User: The target is a bacterial EthD domain-containing protein.

Target sequence: MVKLIFCLRRKPGMSPQDFRDYWANHHAPLVQKHARALGIQRYVQSYTLPSSGFSRIADARGAPEAFDGVAELWFTSTSDMKERGATEEGRAAGRALLEDEARFIDLARSPLWISEEKEFL

Starting antibody Fv, numbered sequentially along each chain: VH: QVQLVESGGGSVQPGRSLRLSCEASGFTFDLYEMHWVRQPPGKGLEWVSSISKGGLVTAYADSVKGRFTISRDNARNSLYLQMNSLRLEDTAFYYCAKDYSDNPDIIDALGYWGQGTLVTVSS VL: QSVLTQPPSASGTPGQRVTISCSGSSSDIDDAEVYWYQQLPGTAPKLLIYRNNERPSGVPDRFSGSRSGTSASLAISGLRSEDEADYYCAAPPYWWYLEEVFGTGTKVTVL

Computed backbone of the complex, before any changes:
């Protein structure tokens, strides 16, 4: 299993509530529609909590501004991602997701990468 | 039938600007990505830029990043390429192109090409 | 910089079979479908083969494509004088790349 991690910042002028609503209610169904074509095995949205009590954790580390949320997508392997992403259906599915992301995500400020997991607990 | 007609080419000096247009007909324009591909005279094909169906996502070849801007007007079925800070190496025929497929749920090959418009950059 | 490599030229006499190779790194062509374009002198490229071996309507069946590993091939059987043109392979990007990758081009001469 490999995982795509996508750390999201909302588009300028979008409220945090509108961002979460669009992400969960409009974007997630599109991910579900295209999951088979792209080989997405699991999809999880993590919403940043508006908690003042926990900001000190970040402050103690000198951390930069938190993201508005994190998307995590699991794939069988990087080879499967390549194979599916190279099909005509996979190209169209990935492009549809990218276009929809541009409606609510500040893409230039939202890093993503592929990772492997090692579980310690 | 799908038609793509480029215009706006011409001769300019280095450092000047040109704006290319591509008028599209014969398909539902806002369902398809659009592309610019160039070809220097006597040389091979080079991808320049692409734009998503809604115009929200753009991409550029490294050789033109920061100088060229792709845009589209879906109400007018038009694709544009604003070319700023033109260089000698930008001399080429510029083609707009569309995917061969008539199914917007797949992306295949660039199957429809305009006739091209010549851009010449020379002192 | 990603590039698909083709021989710069190929030639044959009328009626012969000519083949054109197209090769790249495994990151450029490994799982990608390969396309072929014909460009007659003074004209825009014309799609000749898509998805490795499919022909658009109106392309004669004497044009065929094949793929093996990181290499692809265009074959022209029954070579005719009108086949004298430049031929380009191409690979579409994966869904996370928007860049098209074109081959270096092959000039086919009919002797």
């Amino acid at each position: 299993m490999v995982k795509l991690i996508f750390c999201l910042r909302r588009k300028p002028g979008m409220s945090p509530q509108d961002f979460r609503d669009y992400w969960a209610n409009h974007h997630a169904p599109l991910v579900q529609k295209h999951a088979r074509a792209l080989g997405i095995q699991r999809y999880v949205q993590s919403y940043t909590l508006p908690s003042s009590g926990f900001s000190r954790i970040a402050d103690a580390r000198g951390a930069p501004e938190a993201f508005d949320g994190v998307a995590e997508l699991w794939f069988t392997s990087t080879s499967d991602m390549k194979e599916r992403g190279a099909t005509e259906e996979g190209r169209a599915a990935g492009r549809a997701l990218l276009e929809d992301e541009a409606r609510f995500i500040d893409l230039a400020r939202s890093p993503l990468w592929i990772s492997e997991e090692k579980e310690f607990l | 039938q799908v038609q793509l007609v480029e215009s706006g080419g011409g001769s300019v000096q280095p450092g000047r600007s040109l704006r290319l247009s591509c008028e599209a007909s014969g398909f539902t324009f806002d369902l398809y990505e659009m592309h610019w591909v160039r070809q220097p005279p006597g040389k091979g094909l080079e991808w320049v830029s692409s734009i998503s169906k809604g115009g929200l996502v753009t991409a550029y070849a490294d050789s033109v990043k920061g100088r060229f801007t792709i845009s589209r007007d879906n109400a007018r079925n038009s694709l544009y390429l604003q070319m700023n800070s033109l260089r000698l190496e930008d001399t080429a025929f510029y083609y707009c192109a569309k995917d061969y497929s008539d199914n917007p749920d797949i992306i295949d090959a660039l199957g429809y090409w305009g006739q091209g418009t010549l851009v010449t950059v020379s002192s | 910089q990603s590039v698909l490599t083709q021989p710069p030229s190929a030639s044959g006499t009328p009626g012969q079979r000519v083949t054109i190779s197209c090769s790249g790194s495994s990151s450029d062509i490994d799982d990608a479908e390969v396309y072929w374009y014909q460009q007659l002198p003074g004209t825009a490229p014309k799609l000749l083969i898509y998805r490795n071996n499919e022909r658009p309507s109106g392309v004669p069946d004497r044009f065929s494509g094949s793929r093996s590993g990181t290499s692809a091939s265009l074959a022209i059987s029954g070579l005719r004088s009108e086949d004298e043109a430049d031929y380009y392979c191409a690979a579409p990007p994966y869904w996370w790349y928007l860049e098209e990758v074109f081959g270096t081009g092959t000039k086919v001469t009919v002797l």

Model: All structures and outcomes here are computed predictions, with no binding measurements behind them.

User: What does phenylalanine in place of light-chain Ala32 do?

Model: Predicted binding is essentially unchanged. This CDR-L1 alanine only grazes target Ala86, and the much larger ring does no more, while neighbouring light-chain Asp31 loses its contact with target Glu83. The starting design remains the baseline.

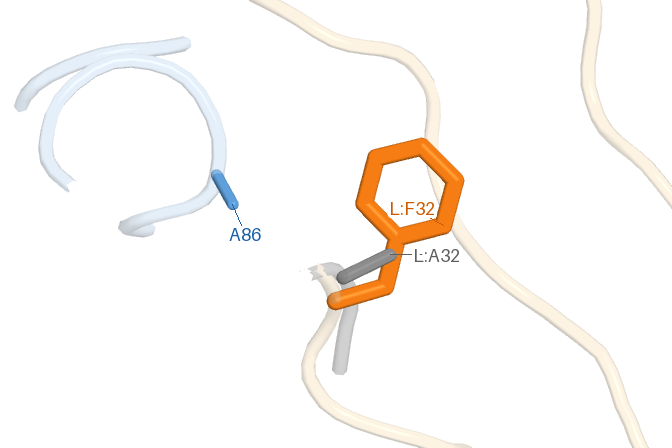
Phenylalanine (orange) in place of light-chain Ala32 (gray), with target Ala86 (blue). These views use one predicted model apiece and draw its polar contacts as dashes; the text goes by what most predictions agree on, which may be fewer bonds.

User: And methionine in place of light-chain Leu98, in CDR-L3?

Model: It is predicted to be tolerated, without a gain. Both side chains rest against target Arg95, so either hydrophobic residue seems able to cover that surface. Leucine stays.

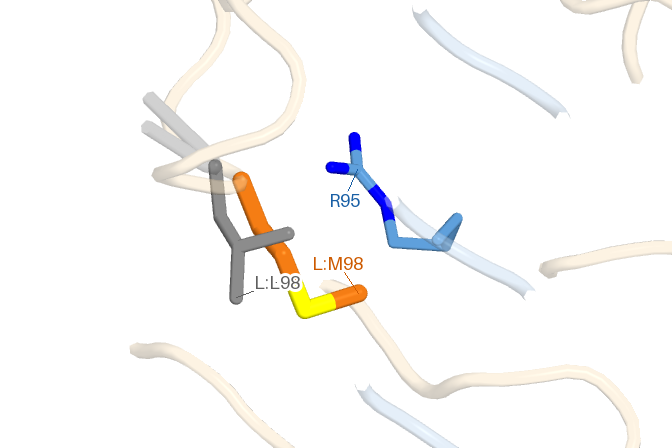
Methionine in place of light-chain Leu98, beside target Arg95.

User: What about threonine in place of heavy-chain Ile107?

Model: Predicted binding is far weaker. This CDR-H3 isoleucine lies against target Arg91, Ala92 and Arg95, while its backbone hydrogen-bonds to target Glu88 and Arg91. With threonine, the complex cannot be modelled reliably, so the new contacts are unknown. A smaller, more polar side chain may fill this site poorly. The baseline stands.

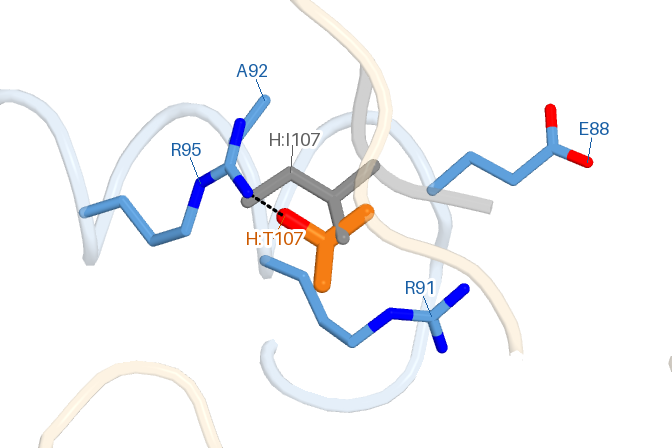
Threonine in place of heavy-chain Ile107, with target Glu88, Arg91, Ala92 and Arg95.

User: How does tyrosine in place of heavy-chain Asp108 fare?

Model: It is expected to reduce affinity. The CDR-H3 aspartate only skims target Glu88 and Arg91, whereas tyrosine leans on Glu88 and makes a backbone hydrogen bond to Arg91. These added contacts do not explain the decline, and the replacement is dropped.

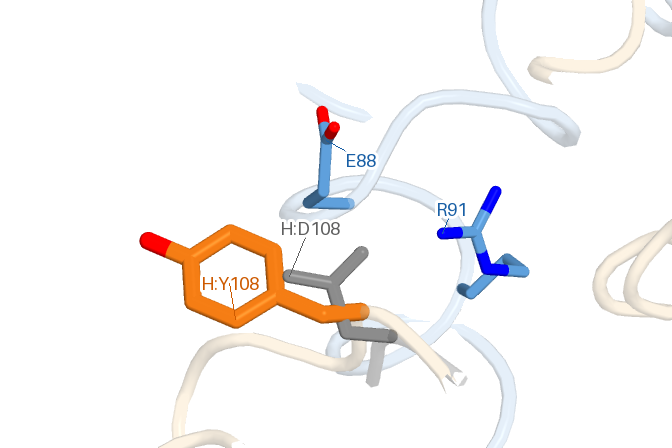
Tyrosine in place of heavy-chain Asp108, near target Glu88 and Arg91.

User: Suppose the light chain has tyrosine in place of Asp31 and arginine in place of Tyr97.

Model: Predicted binding is stronger, and the pair enters the baseline. In CDR-L1, Asp31 touches target Glu83, while tyrosine spans both Lys82 and Glu83. In CDR-L3, arginine gives up Tyr97's backbone hydrogen bond to target Arg95 and hardly reaches that residue. Light-chain Leu98 also gains contact with the target's own Leu98, and light-chain Tyr94 leaves target Lys82. A broad, neutral ring plausibly suits Glu83 better than another acid, but the trial cannot assign credit to either replacement.

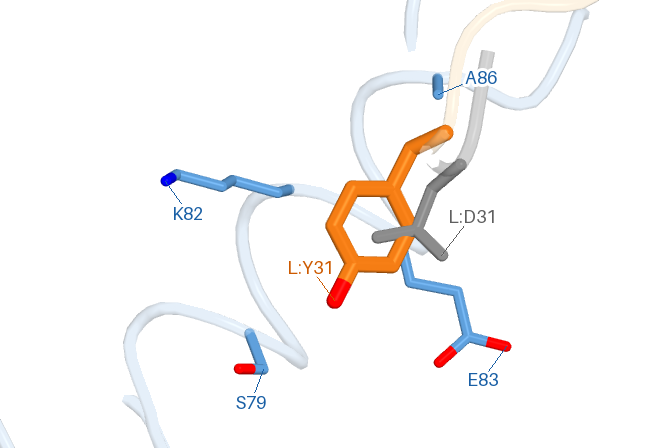
Tyrosine in place of light-chain Asp31, with target Ser79, Lys82, Glu83 and Ala86.

User: What happens with threonine in place of heavy-chain Val57?

Model: This is predicted to be severely damaging. The CDR-H2 valine sits against target Leu98 and Glu99. Threonine keeps only the Leu98 contact, and the contact between light-chain Leu98 and target Leu98 disappears. Threonine has nearly valine's shape, so the likely problem is a hydroxyl where the target's leucine favors a methyl group. Valine is retained.

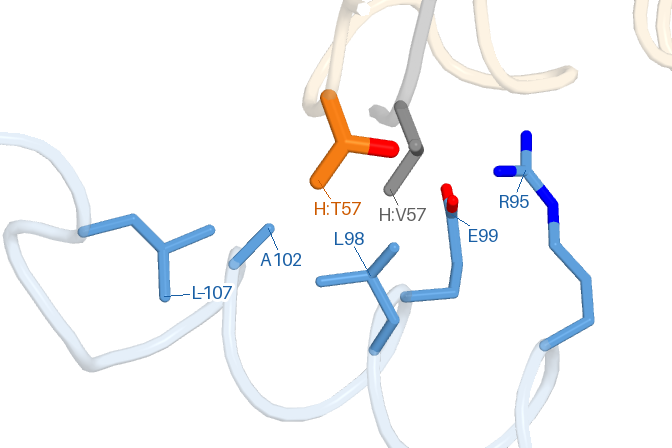
Threonine in place of heavy-chain Val57, with target Arg95, Leu98, Glu99, Ala102 and Leu107.

User: In the same heavy-chain loop, what about glutamate in place of Gly54 and serine in place of Gly55?

Model: Predicted binding is weaker. Both glycines hydrogen-bond to target Glu99 through their backbones. Glutamate preserves its bond and adds a salt bridge to target Arg103, but serine scarcely meets Glu99, and heavy-chain Leu56 loses its backbone bond to it too. The glycines may permit a turn that wraps around this acid, and both are kept.

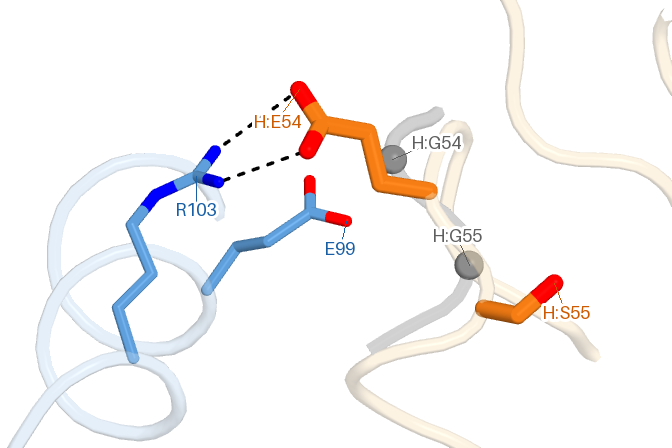
Glutamate and serine in place of heavy-chain Gly54 and Gly55, with target Glu99 and Arg103.

User: What does tyrosine in place of heavy-chain Ile107 do?

Model: It is expected to reduce affinity sharply. Isoleucine nestles among target Arg91, Ala92 and Arg95, but tyrosine gives no trustworthy arrangement of the complex to compare it with. Since the smaller threonine also fares badly, the site probably selects for a particular nonpolar shape, which a long, flat, hydroxyl-tipped ring does not supply. Isoleucine stays.

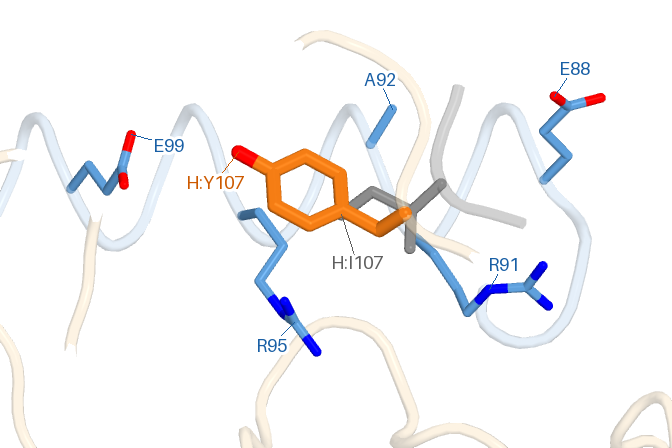
Tyrosine in place of heavy-chain Ile107, with target Glu88, Arg91, Ala92, Arg95 and Glu99.

User: And arginine in place of heavy-chain Gly54, with leucine in place of heavy-chain Ile106?

Model: The combination is predicted to be damaging and is set aside. Arginine keeps the backbone bond to target Glu99 and lies against it, but brings positive charge near target Arg103. In CDR-H3, leucine extends isoleucine's contact with target Glu88 to Glu89. Heavy-chain Lys53 gains a backbone bond to Glu99, while heavy-chain Asp108 comes close to Glu88, another like-charge pairing. Repulsion could outweigh the gains, though neither replacement is tested alone.

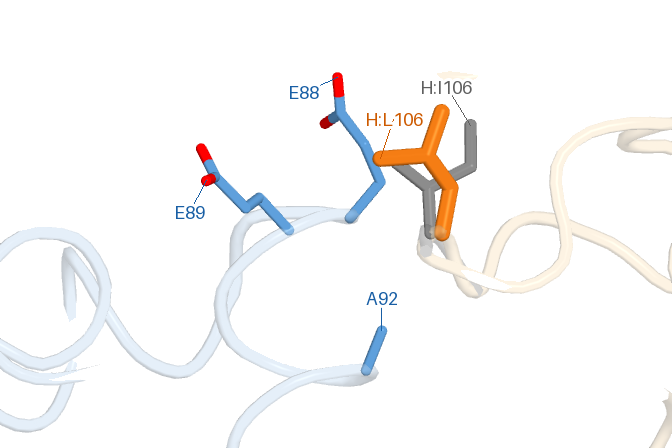
Leucine in place of heavy-chain Ile106, with target Glu88, Glu89 and Ala92.

User: How about glycine in place of heavy-chain Asp108?

Model: It is expected to enhance affinity and joins the baseline. Aspartate only brushes target Arg91, and glycine makes similarly faint contact with target Glu88 and Arg91. The gains lie nearby: heavy-chain Tyr100 now rests on Glu88 and hydrogen-bonds to it, and light-chain Tyr35 bonds to it as well, although light-chain Trp95 loses contact with target Met81. Removing the side chain may give these tyrosines room to approach Glu88. Losing the charge seems insufficient by itself, given the decline with tyrosine at position 108.

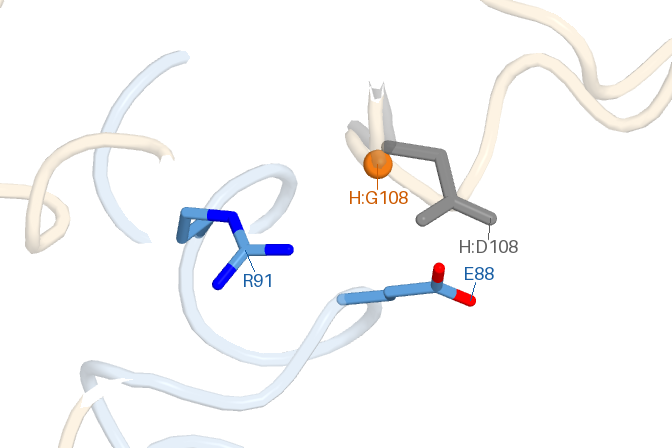
Glycine in place of heavy-chain Asp108, near target Glu88 and Arg91.

User: What comes of histidine in place of heavy-chain Ile106?

Model: Predicted binding is about the same. Histidine lies against target Glu88 just as isoleucine does, suggesting that this position is less particular about shape and polarity than its neighbour, heavy-chain Ile107. The baseline keeps isoleucine.

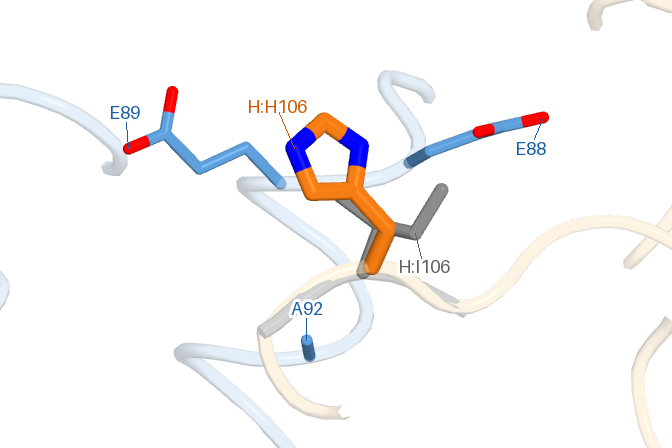
Histidine in place of heavy-chain Ile106, with target Glu88, Glu89 and Ala92.

User: Suppose the heavy chain has glutamate in place of Ser52 and asparagine in place of Gly108.

Model: Predicted binding is much weaker, and neither is carried forward. The CDR-H2 serine hydrogen-bonds to target Glu99, while the glycine just reaches target Glu88 and Arg91. The new complex is too uncertain for its contacts to be read. Glutamate might repel Glu99, and asparagine might refill the space that glycine opens, but the trial cannot separate these effects.

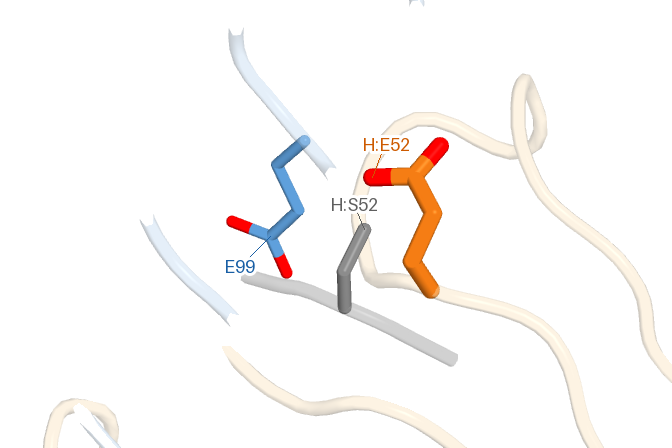
Glutamate in place of heavy-chain Ser52, with target Glu99.

User: And glutamate in place of heavy-chain Ile106, with serine in place of heavy-chain Ile107?

Model: Together they are predicted to be highly damaging. Glutamate still lies against target Glu88, but now sets one acid beside another. Serine preserves the backbone bonds to target Glu88 and Arg91 and still touches Arg91 and Ala92, yet loses isoleucine's contact with target Arg95. Repulsion and lost nonpolar coverage may both contribute. Both isoleucines remain.

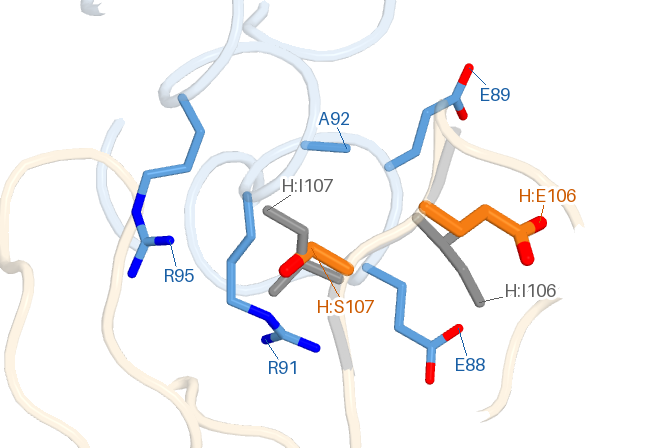
Glutamate and serine in place of heavy-chain Ile106 and Ile107, with target Glu88, Glu89, Arg91, Ala92 and Arg95.

User: What happens with glycine in place of light-chain Tyr94?

Model: This is predicted to be advantageous and becomes part of the baseline. The CDR-L3 tyrosine rests on target Ala86, whereas glycine merely grazes target Gly85, Ala86 and Arg91. However, Arg91 changes partners. It gains hydrogen bonds to the backbones of heavy-chain Gly108 and light-chain Pro93, plus a salt bridge to light-chain Glu100, and gives up its salt bridge to light-chain Glu33 and its hydrogen bond to light-chain Tyr35. Heavy-chain Glu33 also sits less snugly against target Arg95. A smaller, more flexible residue may let the loop settle better around Arg91.

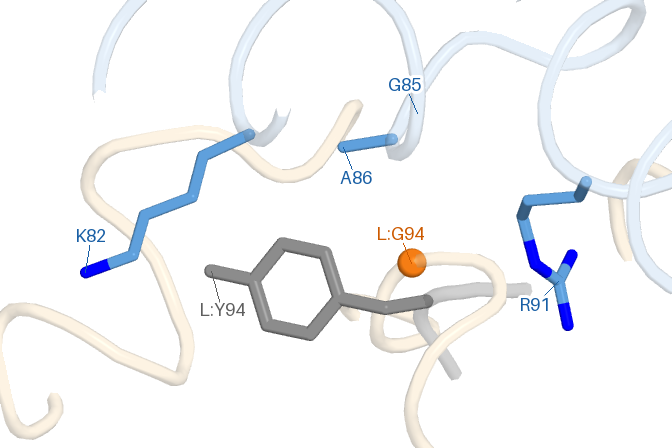
Glycine in place of light-chain Tyr94, with target Lys82, Gly85, Ala86 and Arg91.

User: How does asparagine in place of light-chain Arg51 fare?

Model: It is expected to reduce affinity greatly. This CDR-L2 arginine lies along target Glu88 and forms a salt bridge with it. Asparagine still touches Glu88, but offers only a neutral hydrogen bond. Target Arg91 loses its bonds to the backbones of heavy-chain Gly108 and light-chain Pro93, and heavy-chain Ile106 leaves target Glu89. Light-chain Tyr35 regains its bond to Arg91 and heavy-chain Glu33 its close fit with target Arg95, apparently without compensating. The positive charge probably helps hold the whole arrangement in place, and arginine is kept.

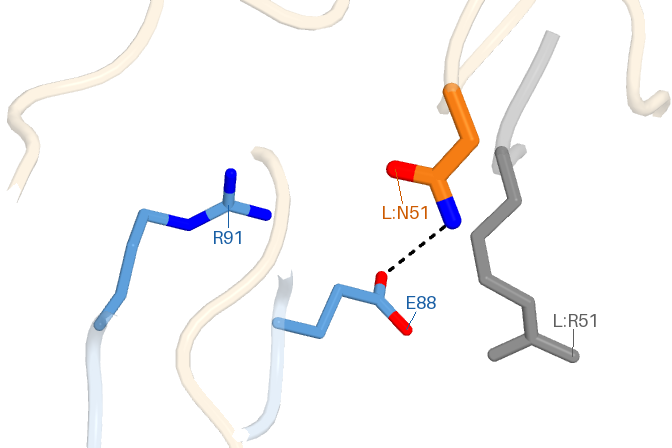
Asparagine in place of light-chain Arg51, with target Glu88 and Arg91.

User: What about phenylalanine in place of heavy-chain Ile107, with serine in place of light-chain Tyr31?

Model: Predicted binding is far weaker, so the baseline stands. Phenylalanine retains isoleucine's backbone bonds and its contacts with target Arg91, Ala92 and Arg95. Serine hardly reaches target Lys82 and Glu83, which tyrosine covers. Heavy-chain Ile106 also loses target Glu89, while heavy-chain Lys53 gains a backbone bond to target Glu99. The missing tyrosine, a poorer fit for phenylalanine, or both could be responsible.

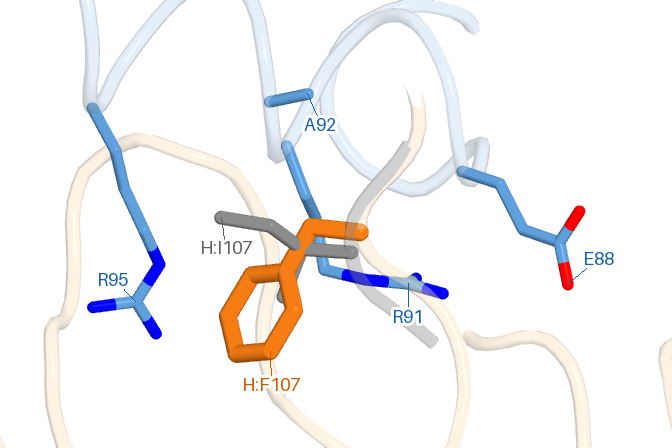
Phenylalanine in place of heavy-chain Ile107, with target Glu88, Arg91, Ala92 and Arg95.

User: Which design is best overall?

Model: It combines glycine in place of heavy-chain Asp108 with three light-chain replacements: tyrosine in place of Asp31, glycine in place of Tyr94 and arginine in place of Tyr97. Its predicted binding is far stronger than the starting design's, and its interface is modelled with confidence.

Final design: VH: QVQLVESGGGSVQPGRSLRLSCEASGFTFDLYEMHWVRQPPGKGLEWVSSISKGGLVTAYADSVKGRFTISRDNARNSLYLQMNSLRLEDTAFYYCAKDYSDNPDIIGALGYWGQGTLVTVSS VL: QSVLTQPPSASGTPGQRVTISCSGSSSDIDYAEVYWYQQLPGTAPKLLIYRNNERPSGVPDRFSGSRSGTSASLAISGLRSEDEADYYCAAPPGWWRLEEVFGTGTKVTVL

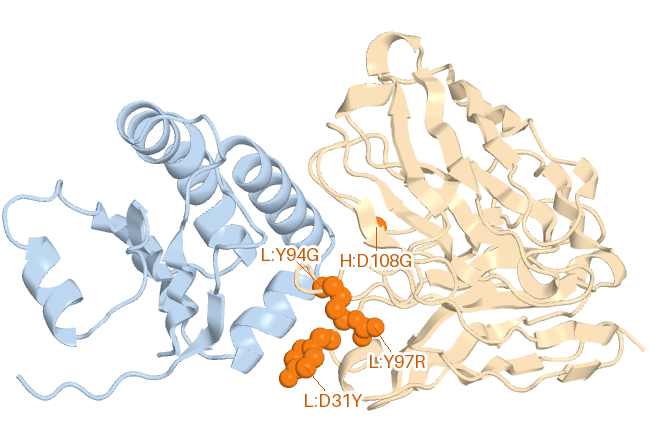
The final complex, with the target in pale blue, the binder in pale orange and side chains that differ from the start as orange spheres.

User: What does this target want from a binder?

Model: The predictions favor branched, nonpolar side chains at two heavy-chain positions: Ile107 against target Arg91, Ala92 and Arg95, and Val57 against target Leu98 and Glu99. Light-chain Trp95 and Trp96 add aromatic contacts around target Gly85, though no trial tests them. Light-chain Tyr31 covers target Lys82 and Glu83, with its predicted benefit seen only alongside light-chain Arg97.

They also favor partners for the target's charges. Target Glu88 takes light-chain Arg51 and hydrogen bonds from heavy-chain Tyr100 and light-chain Tyr35. Target Arg91 pairs with light-chain Glu100, and target Arg95 with heavy-chain Glu33. Target Glu99 is held by heavy-chain Ser52 and the backbone of heavy-chain Gly54, Gly55 and Leu56. Glycine is preferred at heavy-chain 108 and light-chain 94, probably because it lets neighbours form better bonds.

The predictions argue against polar or bulky residues at heavy-chain 107, a hydroxyl at heavy-chain 57 and losing the charge at light-chain 51. Less certainly, since those replacements come in pairs, they also argue against disturbing the CDR-H2 glycines or placing like charges beside target Glu88, Glu99 or Arg103.